Client: The target is a STAS domain-containing protein from Halomonadaceae: MSLLLDRGGVRLEASPARLAVTGNVDFDMAAQLAEAGSGWLAEQPSGSRMELDLSGVEQVSSAALSVLLEWTRCSRAAGIQLDSVRLSQPLLRLTRVAGLDALLPVAETSFS

The starting nanobody, numbered sequentially rather than by an antibody scheme: EVQLVESGGGLVQAGGSLRLSCVASGIISPSDLMAWYRQPPGNERDWVATILGDRTYYADSVKGRFTVSRDNAKNTLYLQMNSLEPEDTATYYCWDHRNDIWGQGTLVTVSS

The predicted pose of the binder on its target:
């Protein structure tokens, strides 16, 4: 487990198969968070399987959604298979209303 | 009172183009997250496109044909629809995340 970012009340942690975020993702932190996770994802071997875990992001924010989508795009560009995306209930609701849940191509085991 | 008002719908031949507008009235600040949906006759609303900050996202069925954009000075969201097909016939709605409101819809009919 590697700590990629711990600033402004936001933590980003990575392991070979999981990229996990906790805290409040506001617009000030979103760019740094997106960049840190994307940089790590780009270093993973093509064909790697990955879980994106945003279940620890309880505050509803379009900034968090923006980070999620950037990581999804970066994962595809790096040849990573997204096995699951875990979202907090508020973030799941925002993702669905914005129609962006249709862009999550991996087999999802749980949203709750 | 805050409202979204769609306009620009009408009857068009297959292969034609239309541009829809969604004007936010009242004292709405520009929202970084807005979307277009459509409801074909007798069916549920389907996601069409989303704009989040500087990024745009599209349903597979419209990718390459439709373009979402906005003019913050006019508080207006646009949907440019090209290469229209009869399957695009629907009432088109806009949605704004900040105020969690929907417009009244504008009907697009594409004849073969």
């Amino acid at each position: 487990m590697s700590l990629l970012l711990d600033r402004g009340g936001v933590r980003l942690e990575a392991s070979p198969a999981r990229l996990a975020v906790t805290g409040n993702v506001d617009f000030d932190m979103a760019a740094q968070l997106a960049e840190a996770g994307s940089g790590w994802l780009a270093e993973q071997p093509s064909g790697s399987r990955m879980e994106l875990d945003l279940s620890g992001v309880e505050q509803v924010s379009s900034a968090a959604l923006s980070v999620l989508l950037e990581w999804t795009r970066c994962s595809r560009a790096a040849g990573i298979q997204l096995d699951s995306v875990r979202l907090s209930q508020p973030l799941l609701r925002l993702t669905r209303v914005a129609g962006l849940d249709a862009l999550l191509p991996v087999a999802e085991t749980s949203f709750s | 009172e805050v409202q979204l008002v769609e306009s620009g719908g009408g009857l068009v031949q297959a292969g034609g183009s239309l541009r829809l507008s969604c004007v936010a009235s009242g004292i709405i600040s520009p929202s970084d997250l807005m979307a277009w949906y459509r409801q074909p006759p007798g069916n549920e609303r389907d996601w069409v496109a989303t704009i989040l900050g500087d990024r745009t996202y599209y349903a597979d069925s419209v990718k390459g044909r439709f373009t979402v954009s906005r003019d913050n000075a006019k508080n207006t969201l646009y949907l440019q629809m090209n290469s229209l097909e009869p399957e695009d016939t629907a009432t088109y709605y806009c949605w704004d995340h900040r105020n969690d409101i929907w417009g009244q819809g504008t009907l697009v009919t594409v004849s073969s």

Where do they meet?

Consultant: On a mostly helical target surface, where Leu65, Leu69, Leu94, Val97, Ala98, Leu100 and Leu103 form a hydrophobic patch, with Phe27, Ser62, Ser66, Glu70 and Arg73 nearby. The nanobody uses all three CDRs, plus framework residues Tyr37 and Trp47. Every structure and outcome here is computed, not measured.

Client: The starting design is our template. The first step is L33I, where the CDR1 leucine rests against the target's Ser62, Leu94 and Ala98.

Consultant: The predicted effect is negative, and no reliable pose emerges. Isoleucine branches closer to the backbone, which may suit this spot poorly.

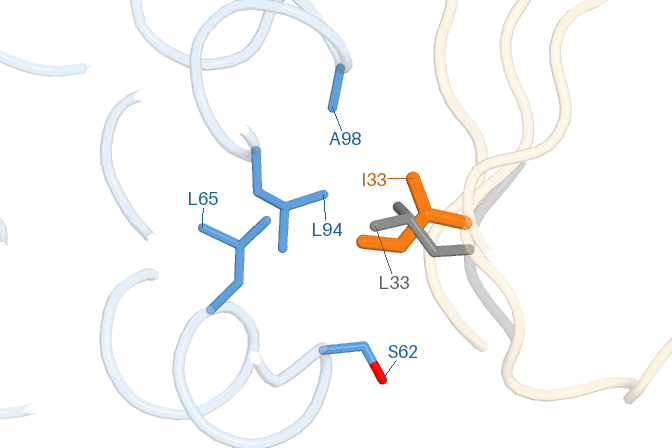
L33I beside target Ser62, Leu94 and Ala98, with the old side chain gray, the new one orange and the target blue. In every panel, a dashed line is a polar contact in that particular model; only those that persist from model to model count as bonds in the text.

Client: What about L33F/T50V? Besides that leucine, it replaces CDR2's Thr50, which hydrogen-bonds to the target's Ala98 backbone and touches its Leu100.

Consultant: It scores far below the template, with no dependable placement. Phenylalanine may be too bulky and valine lacks threonine's hydroxyl, but their effects cannot be separated.

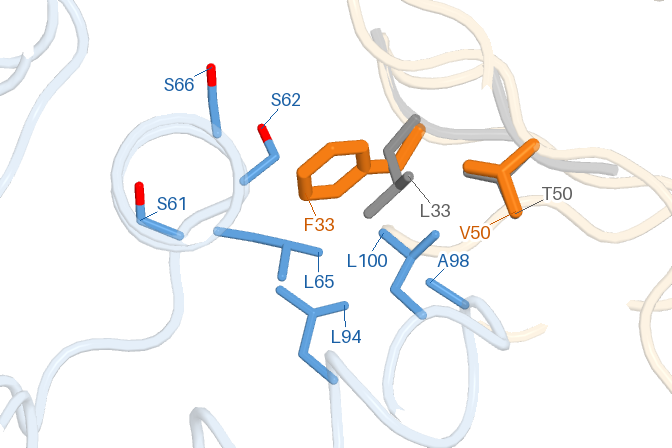
L33F/T50V overlaid on the earlier pose, near target Ser62, Leu94, Ala98 and Leu100.

Client: And R98K, at a CDR3 arginine with no lasting target contact?

Consultant: The predicted effect is neutral, so the template stays. Lysine keeps the charge and likewise makes no stable contact.

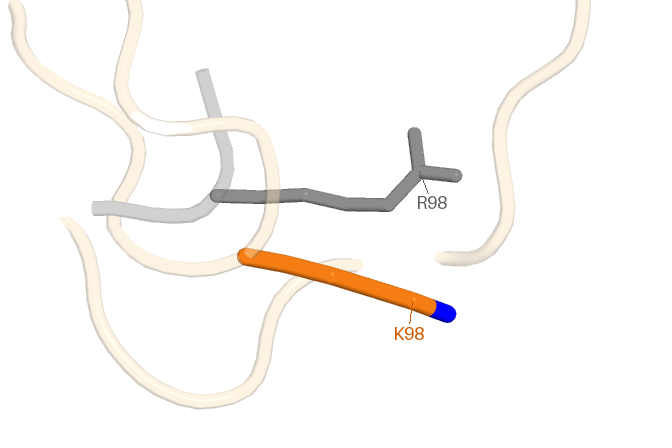
R98K, with no target residue near enough to draw.

Client: L33V/T50I changes the leucine against target Leu94 and the threonine bonded to target Ala98.

Consultant: The predicted effect is strongly negative, and the pose is uncertain. Valine has less reach and isoleucine cannot make that hydrogen bond; either could matter.

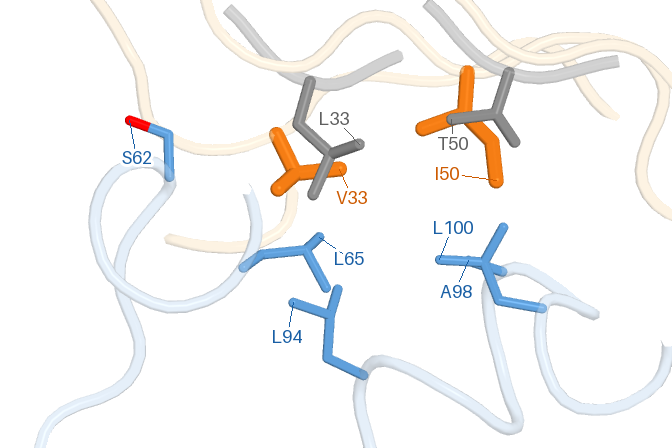
L33V/T50I near target Ser62, Leu94, Ala98 and Leu100.

Client: How does R55M fare? This CDR2 arginine forms a salt bridge with the target's Glu70, close to its Arg73.

Consultant: It scores level with the template and is not kept. Methionine only grazes Ser66 and Arg73. Losing an attraction and a repulsion together may even out.

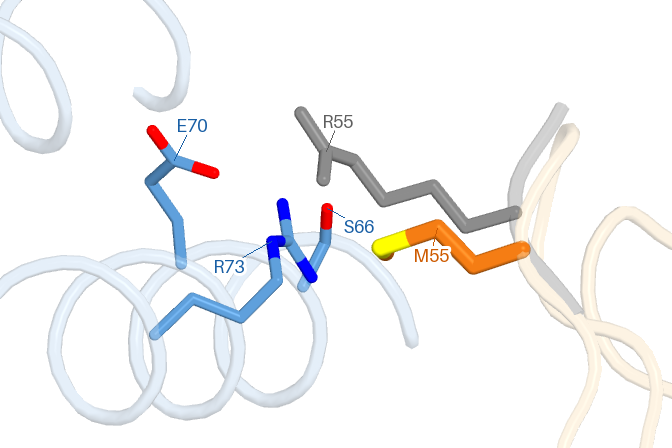
R55M near target Ser66, Glu70 and Arg73.

Client: L33P/L52M pairs the CDR1 leucine with CDR2's Leu52, which lies against target Leu65 and Ser66.

Consultant: That scores far below the template, without a trustworthy pose. Proline may distort CDR1 and methionine may fit less snugly, though neither is isolated here.

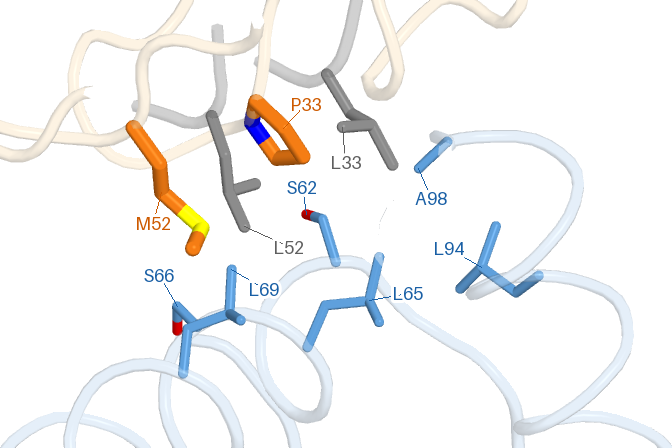
L33P/L52M near target Ser62, Leu65, Ser66 and Leu94.

Client: Take D32P/W95K. CDR1's Asp32 touches target Phe27, and CDR3's Trp95 covers target Val97 and Ala98.

Consultant: The predicted effect is heavily negative, with no convincing placement. A charge replacing an aromatic ring on a hydrophobic patch is plausibly costly, and proline may add strain.

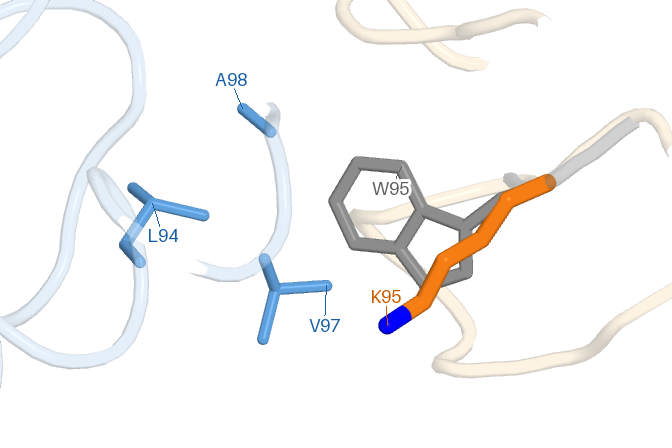
W95K overlaid on the earlier pose, beside target Leu94, Val97 and Ala98.

Client: What of I28T/D54S, in CDR1 and CDR2? Neither old residue consistently touches the target.

Consultant: It scores above the template and replaces it. Neither new residue makes a stable contact, so the interface does not explain the gain, and the mutations share the credit.

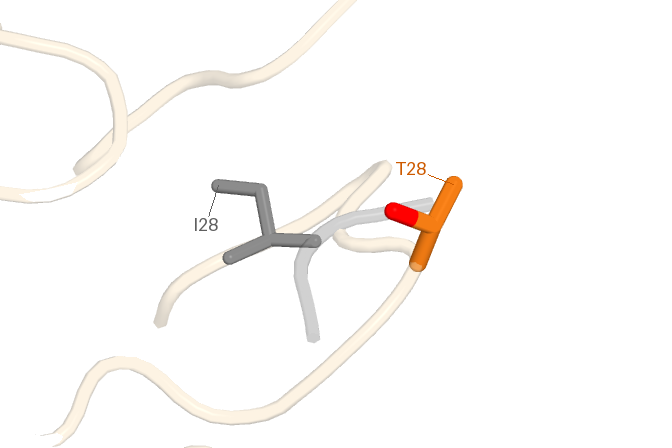
I28T with the old binder overlaid on the new pose and no target residue near enough to draw.

Client: On this template, what does L33I do? The leucine still meets target Ser62, Leu94 and Ala98.

Consultant: The predicted effect is negative. Isoleucine keeps Ser62 and Leu94 but misses Ala98, and the binder's Leu52 loses target Leu65. Binder Asp32, Tyr37 and Trp47 gain contacts with Ser62, Gly99 and Leu100 respectively, yet leucine's shape apparently fits better.

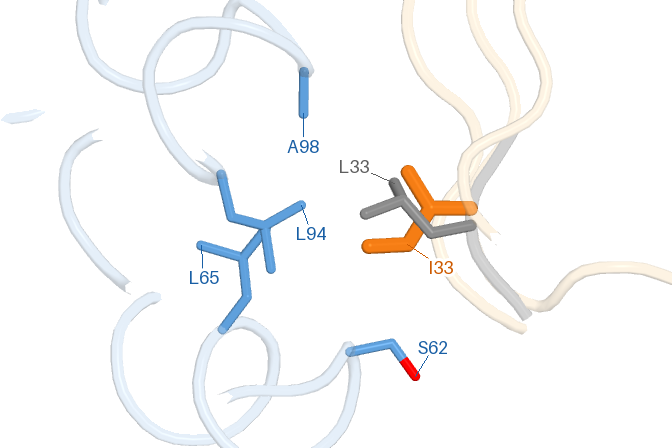
L33I among target Ser62, Leu65, Leu94 and Ala98.

Client: And L52M alone, at the leucine against target Leu65 and Ser66?

Consultant: It scores below the template. Methionine keeps both contacts, and binder Tyr37 gains a hydrogen bond to the target's Arg96 backbone, so contacts do not account for the drop. Methionine's flexibility may be a cost.

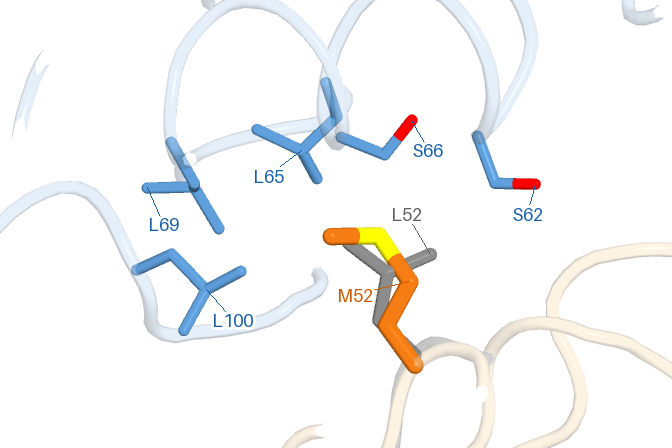
L52M near target Leu65, Ser66 and Leu69.

Client: H97G removes a CDR3 histidine side chain that leans on target Leu94.

Consultant: The predicted effect is positive, making this the template. Glycine hardly reaches Leu94, but the binder's Asp100 gains a salt bridge with target Arg93. Less bulk or a freer backbone may let the loop settle there.

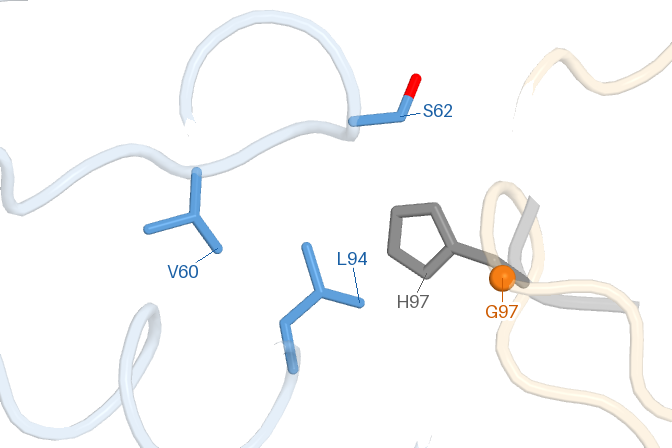
H97G near target Val60, Ser62 and Leu94.

Client: What about L52A, which shortens the leucine lying on target Leu65 and Ser66?

Consultant: It scores far below the template, and no pose is reliable. Alanine is probably too short to cover Leu65.

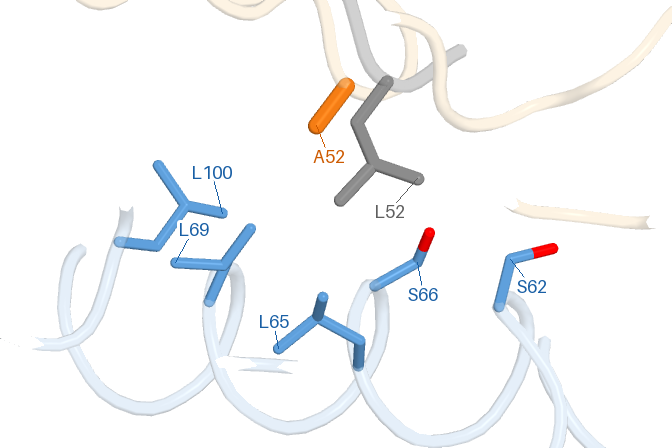
L52A near target Leu65, Ser66 and Leu69.

Client: R98K/N99D changes CDR3 neighbors that have no persistent target contact.

Consultant: This scores above the template and is carried forward. Neither new residue holds a contact, though binder Asp32 now rests on target Phe27, suggesting an indirect effect. R98K alone is neutral on the starting design, which hints at N99D, but that mutation is not tested separately.

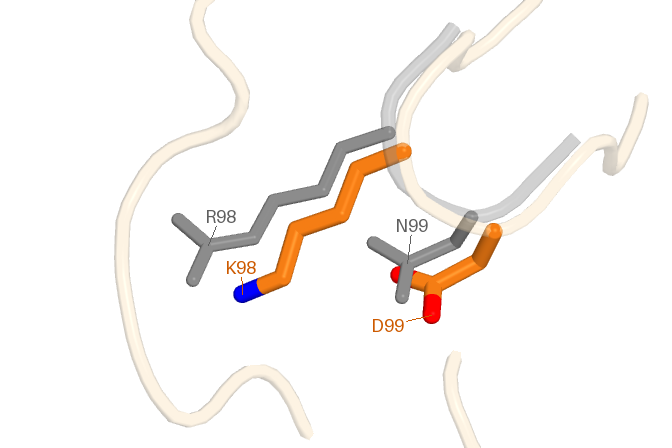
R98K/N99D, with no target residue near enough to draw.

Client: And R55S? In this template, the arginine lies against target Arg73 despite their like charges.

Consultant: The predicted effect is negative. Serine only brushes Arg73. Since methionine is tolerated on the starting design, length may matter more here than charge.

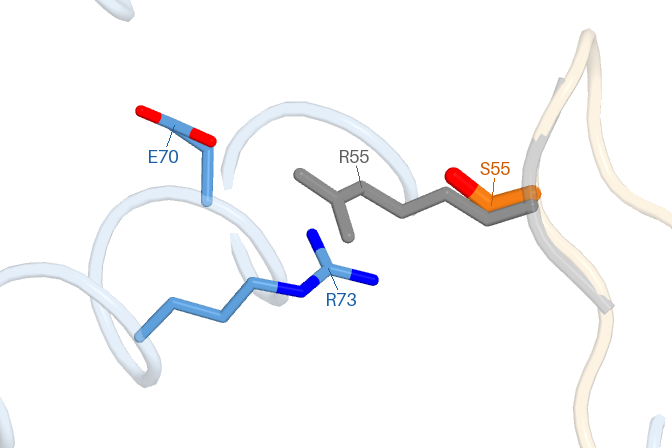
R55S near target Glu70 and Arg73.

Client: How about S29K/T56P, at CDR1 and CDR2 positions without regular target contact?

Consultant: The pair scores below the template. The new residues make no stable contact either, leaving the cause unclear; proline might bend CDR2 unfavorably.

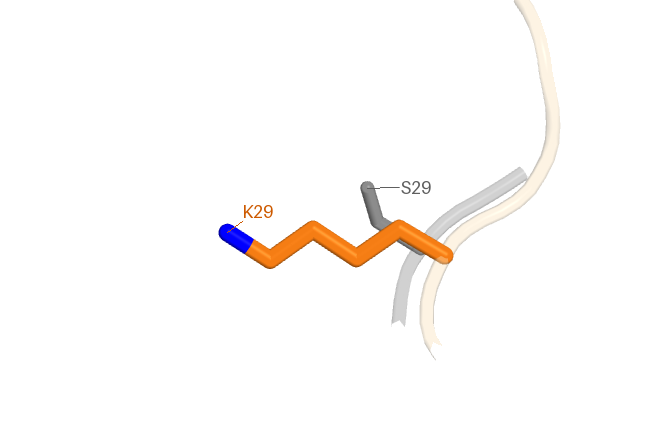
S29K, with no target residue near enough to draw.

Client: L52F/D100E alters the leucine on target Leu65 and the aspartate paired with target Arg93.

Consultant: The predicted effect is strongly negative. Phenylalanine spreads across target Ser62, Leu65, Ser66 and Leu69, but glutamate loses the salt bridge. Binder Asp32 also loses Phe27, and binder Tyr57 loses Leu69. The ring may crowd its neighbors and glutamate may be too long; their shares are unknown.

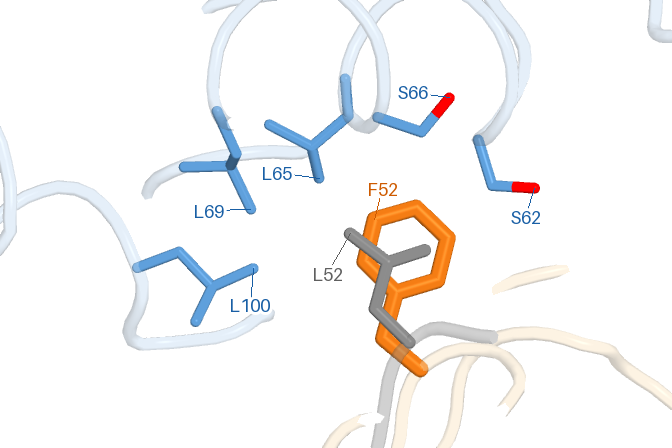
L52F near target Ser62, Leu65, Ser66 and Leu69.

Client: Which design comes out best?

Consultant: The one carrying I28T/D54S/H97G/R98K/N99D. It scores far above the start, with moderate confidence in its predicted interface. Its sequence is: EVQLVESGGGLVQAGGSLRLSCVASGITSPSDLMAWYRQPPGNERDWVATILGSRTYYADSVKGRFTVSRDNAKNTLYLQMNSLEPEDTATYYCWDGKDDIWGQGTLVTVSS

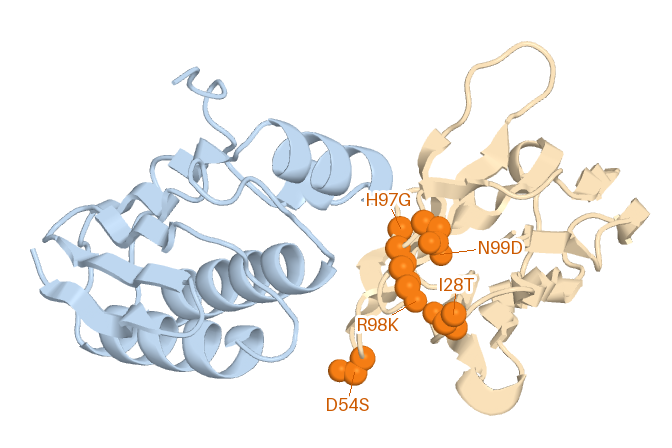
The final complex, with the target pale blue, the binder pale orange and side chains that differ from the start as orange spheres.

Client: So what does this target want from a binder?

Consultant: The predictions favor well-fitted hydrophobic cover: binder Leu33 against Ser62, Leu94 and Ala98, Leu52 against Leu65, Trp95 over Leu94, Val97 and Ala98, and Tyr57 over Leu69, Leu100 and Leu103. Binder Tyr37 hydrogen-bonds to the target's Val97 backbone, while Trp47 and Thr50 bond to that of Ala98. Of these, Tyr37, Trp47 and Tyr57 are never varied, and Thr50 and Trp95 change only in pairs.

Around that core, the predictions favor a long side chain at binder position 55, glycine at 97 and aspartate at 100 facing target Arg93, while binder Asp32 touches Phe27 and hydrogen-bonds to Ser62. They argue against reshaping either leucine, removing the hydroxyl at 50 or putting a charge at 95. The predicted gains come from loop positions at or beyond the edge of the interface, with the core residues retained.